A minibinder against a tapeworm fatty-acid binding domain

A phenylalanine on one of the target's helices sat among the aromatic and helical side chains of the starting binder, a 66-residue miniprotein. The target was a lipocalin/cytosolic fatty-acid binding domain-containing protein from the Diphyllobothriidae. All structures and outcomes described here came from computational prediction, and none was measured at the bench.

Target sequence: MDKFIGTWKLENNENFVDYLNRLGAPALVSKFVNRQPVKVYIRQEGDEYIIESVTAAIKITTNFKLDETFEEPIMGESTAKNKSLIRLENGVLHYRQRGKKPREKKEQESNSTWSVDGDRLNVVS

Starting binder: GVRFRRVDDDDEDDEEEERRALEEERRVKRSMSPADLRRAAEAFASLPPNNPGVKPFYYFFTLPPN

Predicted complex (target, then binder):
Amino acid sequence: MDKFIGTWKLENNENFVDYLNRLGAPALVSKFVNRQPVKVYIRQEGDEYIIESVTAAIKITTNFKLDETFEEPIMGESTAKNKSLIRLENGVLHYRQRGKKPREKKEQESNSTWSVDGDRLNVVS
Amino acid sequence: GVRFRRVDDDDEDDEEEERRALEEERRVKRSMSPADLRRAAEAFASLPPNNPGVKPFYYFFTLPPN
Repeated sequence: MDKFIGTWKLENNENFVDYLNRLGAPALVSKFVNRQPVKVYIRQEGDEYIIESVTAAIKITTNFKLDETFEEPIMGESTAKNKSLIRLENGVLHYRQRGKKPREKKEQESNSTWSVDGDRLNVVS
Repeated sequence: GVRFRRVDDDDEDDEEEERRALEEERRVKRSMSPADLRRAAEAFASLPPNNPGVKPFYYFFTLPPN
């Protein structure tokens, strides 16, 4: 986890703008998102870790312990929560989210990997 | 995927940048129709939910304007 501790600033990504446009976001929104500074703060308090995603108006905080499931909100749902798990394997964080939206019959799973290479943090889904 | 670079959290330029970013957020939100706000929120909700670079924006577009 030591490699992940610190302050991280989102780098601009023109491919992300194109991706948001394909998902139906207005062009104004995708350009705005690409211009807004986003920081991620990662810290440790005892055996608990904190990831904060921060823009000028909004701070989203995730508290967790490695290898222990925790609940977090599902975007787009007010009543359902994901069961999430974060594990560290060979210096890579594996972030698994499982949840079921009320209108869906099947539980969905999303996975991402977080890796540090020098002064860069890469998040890949 | 998304990429971040390591930075210092006490940079004076960050304070000015934050002020400009807040002004831009207010301006953009005022210019959007309710339909545009809904389209934005739906686009973000369809992304992988553990993406730290986009998660705040979903909540930004779903909050009431001030």

That phenylalanine was the target's Phe32, which formed a greasy helical surface with Val29 and Val33. The binder's first and third helices met there, while its second helix lay near the target's Leu23 and Pro26. Its N-terminal strand paired with the target's strands around Lys9 and Leu121, and the loop before its third helix reached toward the target's C-terminal end. Each round altered the parent sequence, meaning the best design up to that point, and was judged against it.

The first round made Phe4Leu in the binder's strand, and predicted binding was essentially unchanged. Leucine met the same target residues as the ring had, Trp8, Lys9, Leu10, Val40 and Leu121, and preserved the main-chain hydrogen bond to Leu121. This mostly hydrophobic pocket apparently did not require an aromatic side chain. The parent sequence kept its phenylalanine.

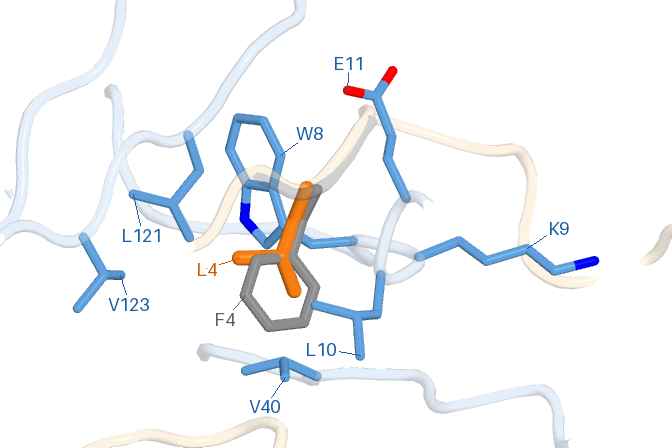
Phe4Leu beside the target's Trp8, Leu10, Val40 and Leu121, with the old side chain gray, the new one orange and target residues blue. Only one of the repeated predictions is pictured each time, with dashes for its possible hydrogen bonds; the text counts only contacts that most of the models share.

Round two made Asn51Tyr, in the loop before the third helix, and the design was predicted to bind more tightly. The asparagine had found no consistent partner. Tyrosine lay against the target's Val123, Val124 and Ser125 and hydrogen-bonded to the Ser125 backbone, while the binder's Val54 and Lys55 picked up the target's Met75. A broad ring probably covered the valines in a way the short amide could not. This became the parent sequence.

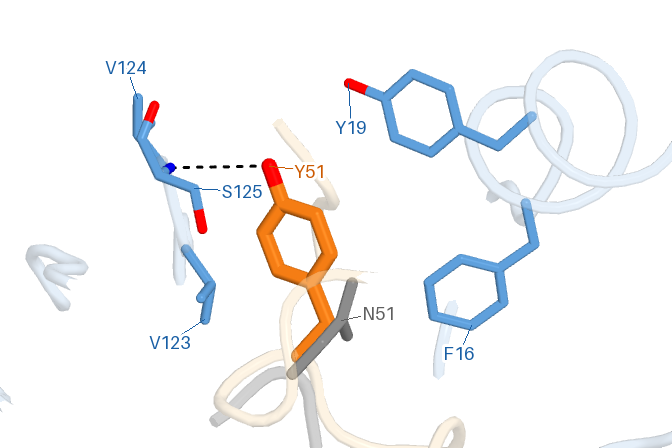
Asn51Tyr with the target's Val123, Val124 and Ser125.

Val7Ile followed in round three, just past the end of the binder's strand, with a neutral predicted effect. Isoleucine retained the backbone hydrogen bond to the target's Thr7 and the contacts with Thr7 and Lys9, and also reached Lys39. One more methylene seemed too small an addition to register alone, and the change was not adopted in this round.

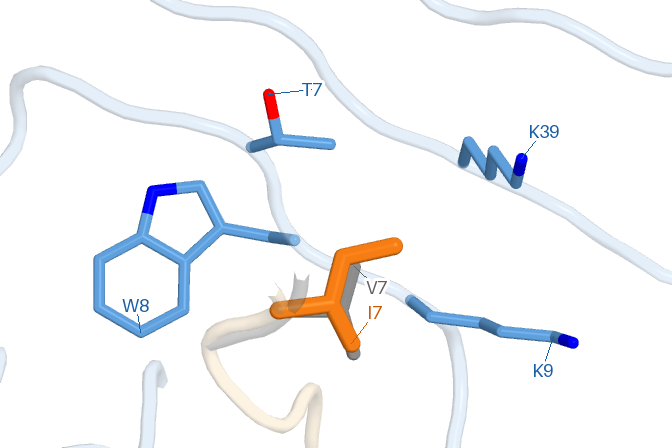
Val7Ile with the target's Thr7, Lys9 and Lys39.

In round four, Val54Ala in the third helix left predicted binding about where it was. Valine had touched both Phe16 and Met75 of the target, whereas alanine reached only Met75. Several contacts elsewhere came and went, so either the Phe16 contact was worth little or those shifts made up for it. Valine stayed.

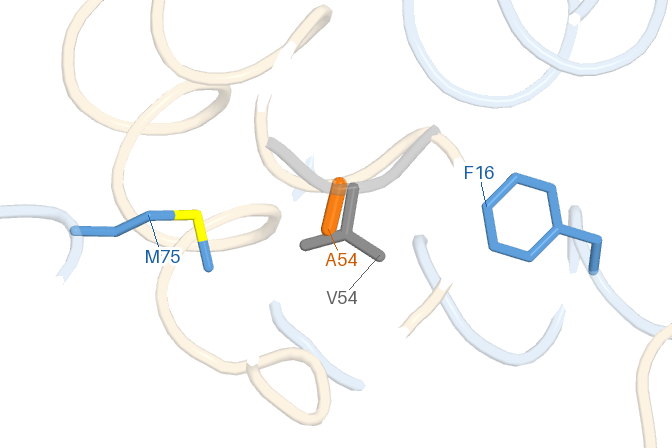
Val54Ala with the target's Phe16 and Met75.

Round five made Arg6Ala in the strand, and the design was predicted to bind about as well as the parent sequence. The arginine's salt bridge to the target's Asp119 disappeared, along with its hydrogen bonds to the backbone of Lys3 and Ile5. Alanine still touched Trp8 and Asp119 and kept the main-chain pairing with Asp119. Polar side-chain bonds often gain little over bonds to water, which may explain the tolerance. Arg6 was retained.

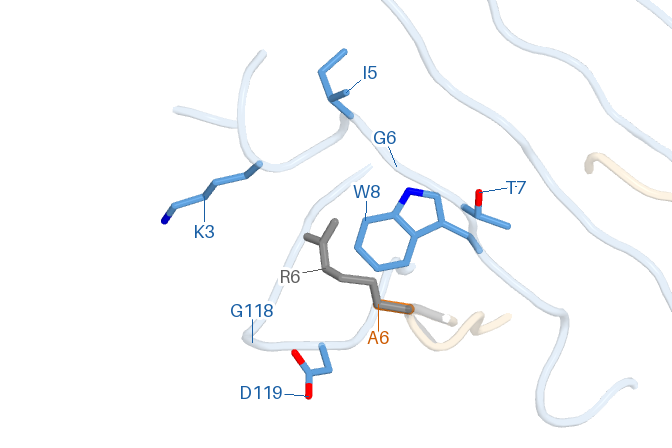
Arg6Ala with the target's Lys3, Ile5, Trp8 and Asp119.

For Arg3Gly, made in the same strand in round six, the predicted effect was neutral. Arginine had rested against the target's Glu11 and Arg120, placing its positive charge near that of Arg120. Glycine gave up the contacts and the likely repulsion together, while its backbone bonded to Glu11 and now Asn12 as well. Main-chain pairing seemed to be what this position supplied, and the parent sequence stood.

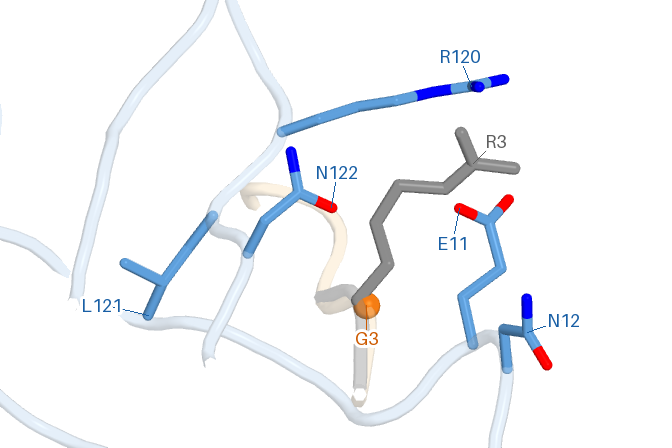
Arg3Gly with the target's Glu11, Asn12 and Arg120.

Round seven combined Phe4Leu and Val7Ile, and the pair was predicted to bind more tightly. As before, Leu4 occupied the pocket by the target's Trp8, Leu10, Val40 and Leu121, and Ile7 added Lys39 to valine's contacts. The binder's Val2 also gained a contact with the target's Leu10. Neither change had helped alone, so the gain belonged to the combination, perhaps through a better seating of the whole strand, although the contacts gave no clear explanation. Both were carried forward.

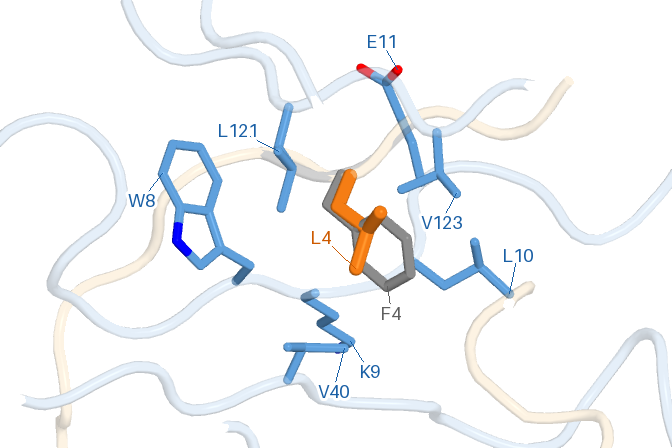
Phe4Leu, one of this round's two changes, with the target's Trp8, Leu10, Val40 and Leu121.

Round eight brought Gly53Gln, at the start of the third helix, and the predicted effect was positive. Glycine had only grazed the target's Val38. Glutamine extended to Leu10, Phe16 and Val38, and the backbone of the binder's neighbouring Pro52 formed a hydrogen bond with the target's Ser53. The likely reason was that glutamine's methylenes filled space left empty among hydrophobic residues, and replacing glycine may also have steadied the helix. Gln53 joined the parent sequence.

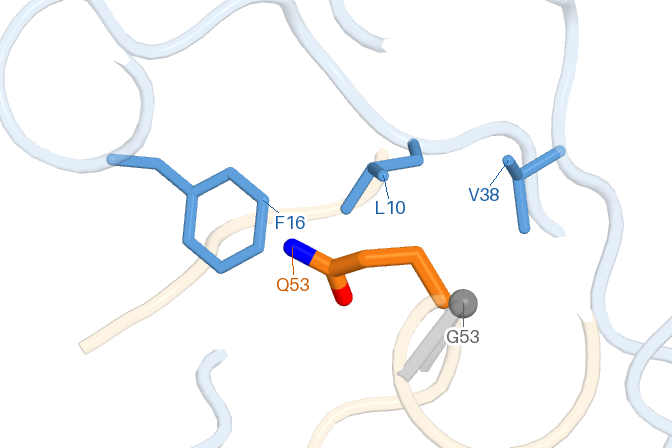
Gly53Gln with the target's Leu10, Phe16 and Val38.

Leu63Trp, in the binder's C-terminal tail, made no appreciable difference to predicted binding in round nine. Leucine had been at the very edge of contact with the target's Ile58, and tryptophan settled against nothing. The larger ring presumably had no surface to cover there, and the change was dropped.

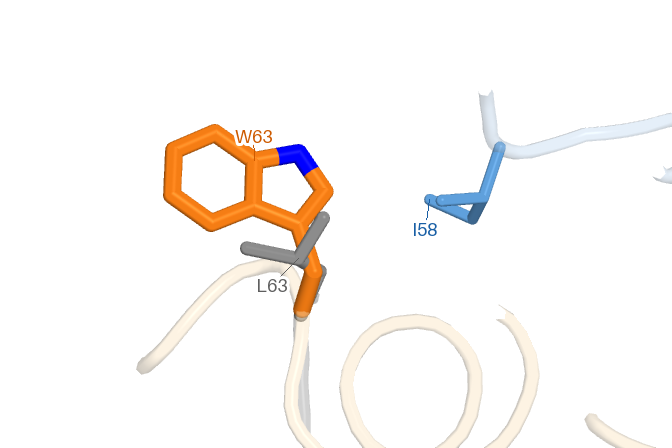
Leu63Trp with the target's Ile58.

In round ten, Tyr51Asp gave a design predicted to bind far more weakly. Where this loop's tyrosine had covered the target's Val123, Val124 and Ser125, aspartate just brushed Ser125. The binder's strand suffered too, as Val2 lost its side-chain contacts with the target's Leu10 and Val123. Taken with the earlier asparagine, this suggested that short polar side chains leave the patch unfilled, and that a charge beside the valines may cost still more. Tyr51 remained.

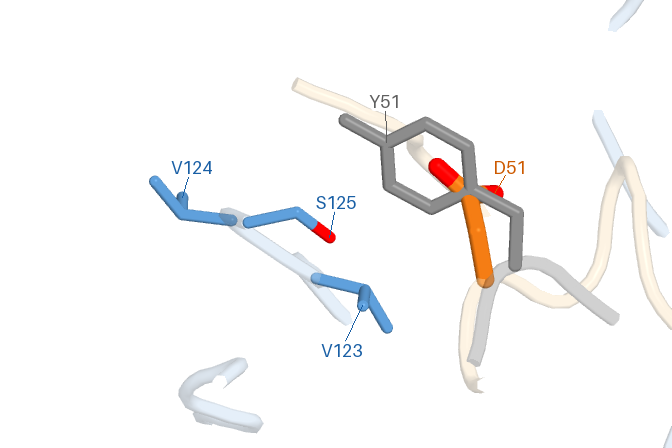
Tyr51Asp with the target's Val123, Val124 and Ser125.

With Glu25Met in the first helix, the design of round eleven was predicted to bind more tightly. Glutamate had lain against the target's Phe32 and Gln36 and hydrogen-bonded to the backbone of Ala57. Methionine gave up that bond but kept both contacts and spread across Thr55, Ala56 and Ala57, and the binder's Phe60 reached Ala57 as well. A flexible, uncharged side chain probably suited this largely nonpolar niche better than a carboxylate, which is costly to strip of water. The change entered the parent sequence.

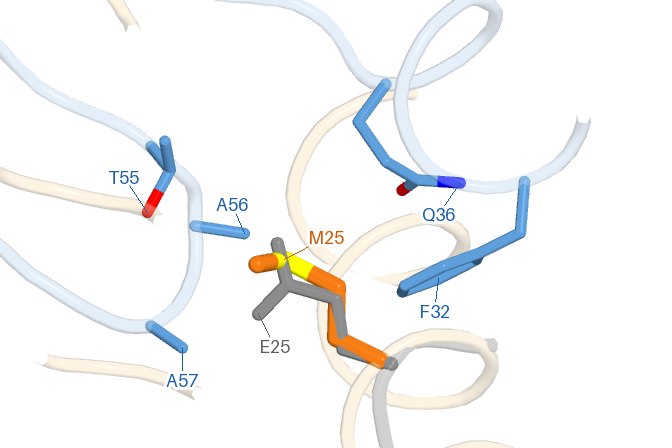
Glu25Met with the target's Phe32, Gln36, Thr55, Ala56 and Ala57.

Round twelve made Arg39Ala in the second helix, with no real shift in predicted binding. Arginine had leaned on the target's Pro26 and hydrogen-bonded to the backbone of Gly24, while alanine only skimmed the stretch from Gly24 to Pro26. Those interactions seemed to contribute little, and the parent sequence was left alone.

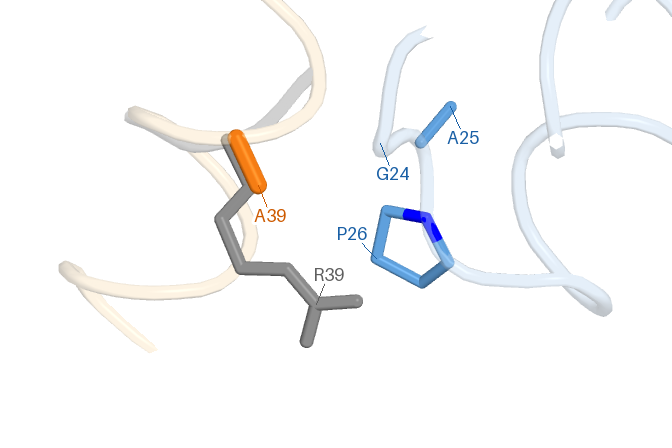
Arg39Ala with the target's Gly24, Ala25 and Pro26.

Round thirteen paired Ala21Leu in the first helix with Thr62Leu at the end of the third, and the predicted effect was negative. Leu21 touched the target's Pro37, just as alanine had, and position 62 had no lasting target contact before or after. Nearby, the binder's Glu17 lost its salt bridge to the target's Lys9 and its contact with Pro37, and Glu18 lost its bridge to Lys39. Extra bulk at 21 may have nudged the helix away, but neither change was tried alone, so the cause remained uncertain. Both were discarded.

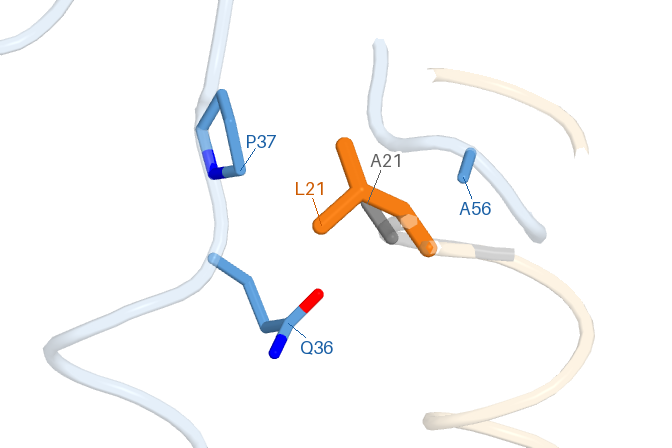
Ala21Leu, one of this round's two changes, with the target's Gln36, Pro37 and Ala56.

The predicted effect of Leu63Asn, in round fourteen, was neutral. Like leucine, asparagine made only glancing contact with the target's Ile58. With aliphatic, aromatic and polar side chains all faring alike, this tail position appeared to lie outside the working interface. Leucine was kept.

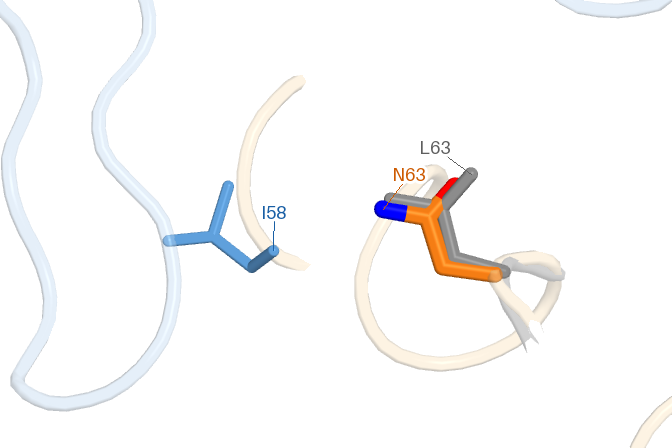
Leu63Asn with the target's Ile58.

Round fifteen made Asp36Ser in the second helix, and predicted binding held level. Aspartate had sat against the target's Pro26, which serine scarcely reached. Proline offers a carboxylate neither a charge nor a hydrogen-bond donor, so there was probably little to lose. The change was not taken up.

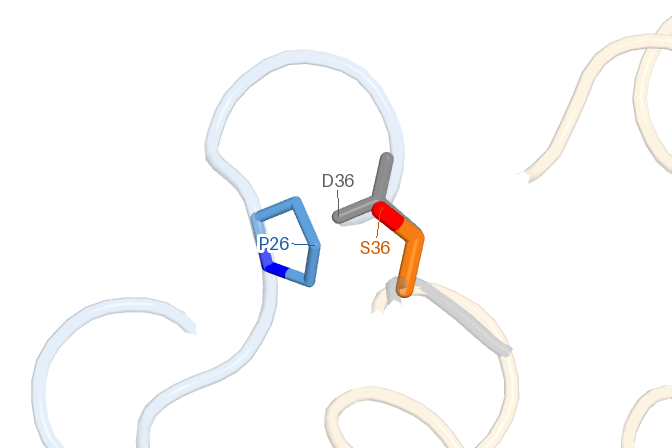
Asp36Ser with the target's Pro26.

Ala40Arg, a turn further along that helix, was predicted in round sixteen to bind more weakly. Alanine had been in marginal contact with the target's Pro26 and Val29. Arginine pressed against Val29 and hydrogen-bonded to the Gly24 backbone, but the binder's Met25, Met32 and Asp36 lost their respective contacts with the target's Ala56, Val29 and Pro26. The long, charged side chain seemed to make its own contacts by displacing others. Alanine was retained.

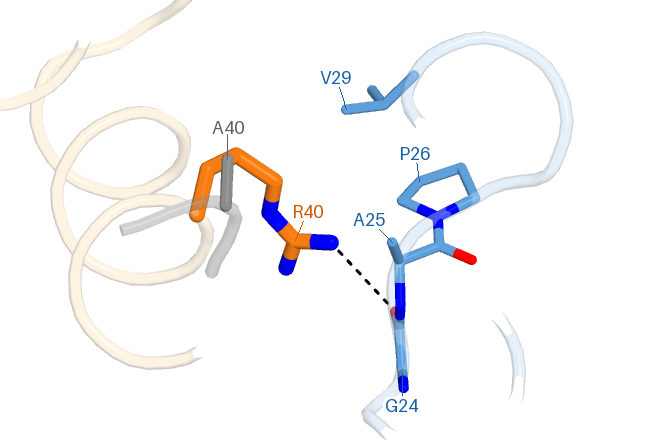
Ala40Arg with the target's Gly24, Pro26 and Val29.

Round seventeen made Arg3Leu in the strand, and the design was predicted to bind much as the parent sequence did. Leucine lost a salt bridge that arginine had by then formed with the target's Glu11, but also removed the like charge near Arg120. It touched both residues and Asn122, and kept the backbone bond to Glu11. As with glycine, the main chain seemed to matter more than the side chain, and Arg3 stayed.

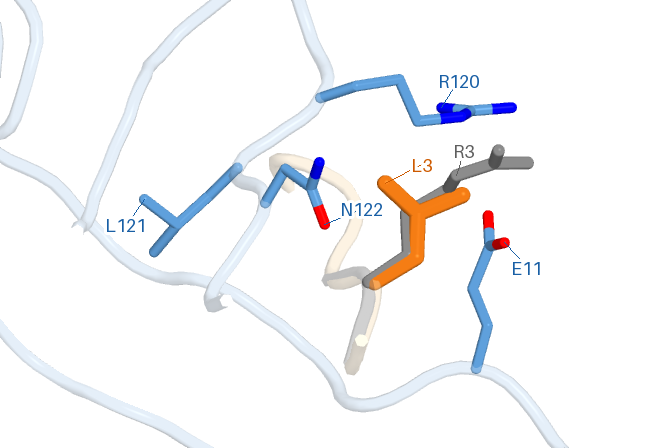
Arg3Leu with the target's Glu11, Arg120 and Asn122.

The best design overall was the one from round eleven, carrying Phe4Leu, Val7Ile, Glu25Met, Asn51Tyr and Gly53Gln. It was predicted to bind far more tightly than the starting binder, and its interface was modelled with confidence.

Final binder: GVRLRRIDDDDEDDEEEERRALEEMRRVKRSMSPADLRRAAEAFASLPPNYPQVKPFYYFFTLPPN

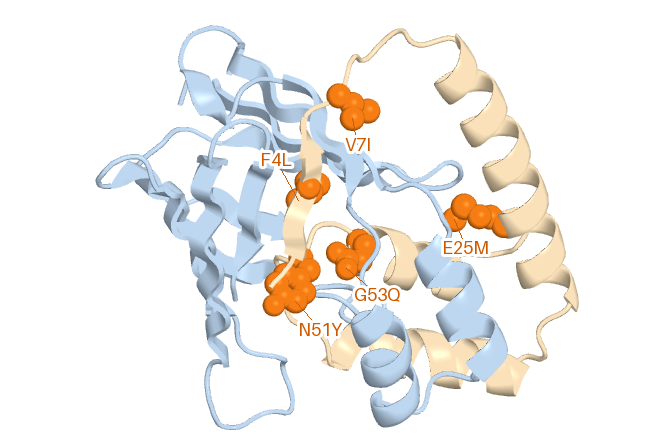
The whole final complex, with the target pale blue, the binder pale orange and the side chains that differ from the start as orange spheres.

What the predictions favored against this target was filling its nonpolar surfaces. Binder position 51 did best with a large aromatic side chain over the target's Val123 and Ser125. Position 53 benefited from glutamine, long enough to reach Leu10, Phe16 and Val38, and position 25 from a flexible hydrophobic methionine between Phe32 and the stretch from Thr55 to Ala57. In the binder's strand, the predictions favored Leu4 and Ile7 together, with main-chain pairing present in every variant. The binder's Phe57, Phe60 and Phe61 covered the target's helix around Phe32 and Val33, though their importance was never tested.

The predictions argued against a short acidic residue at binder position 51 above all, then against arginine at 40 and the pair of leucines at 21 and 62. Positions 3, 6, 36, 39, 54 and 63 tolerated the substitutions tried, even where these removed salt bridges or hydrogen bonds. An added contact was not enough in itself, and the favored side chains were those that fitted a hydrophobic patch while leaving the surrounding interface largely in place.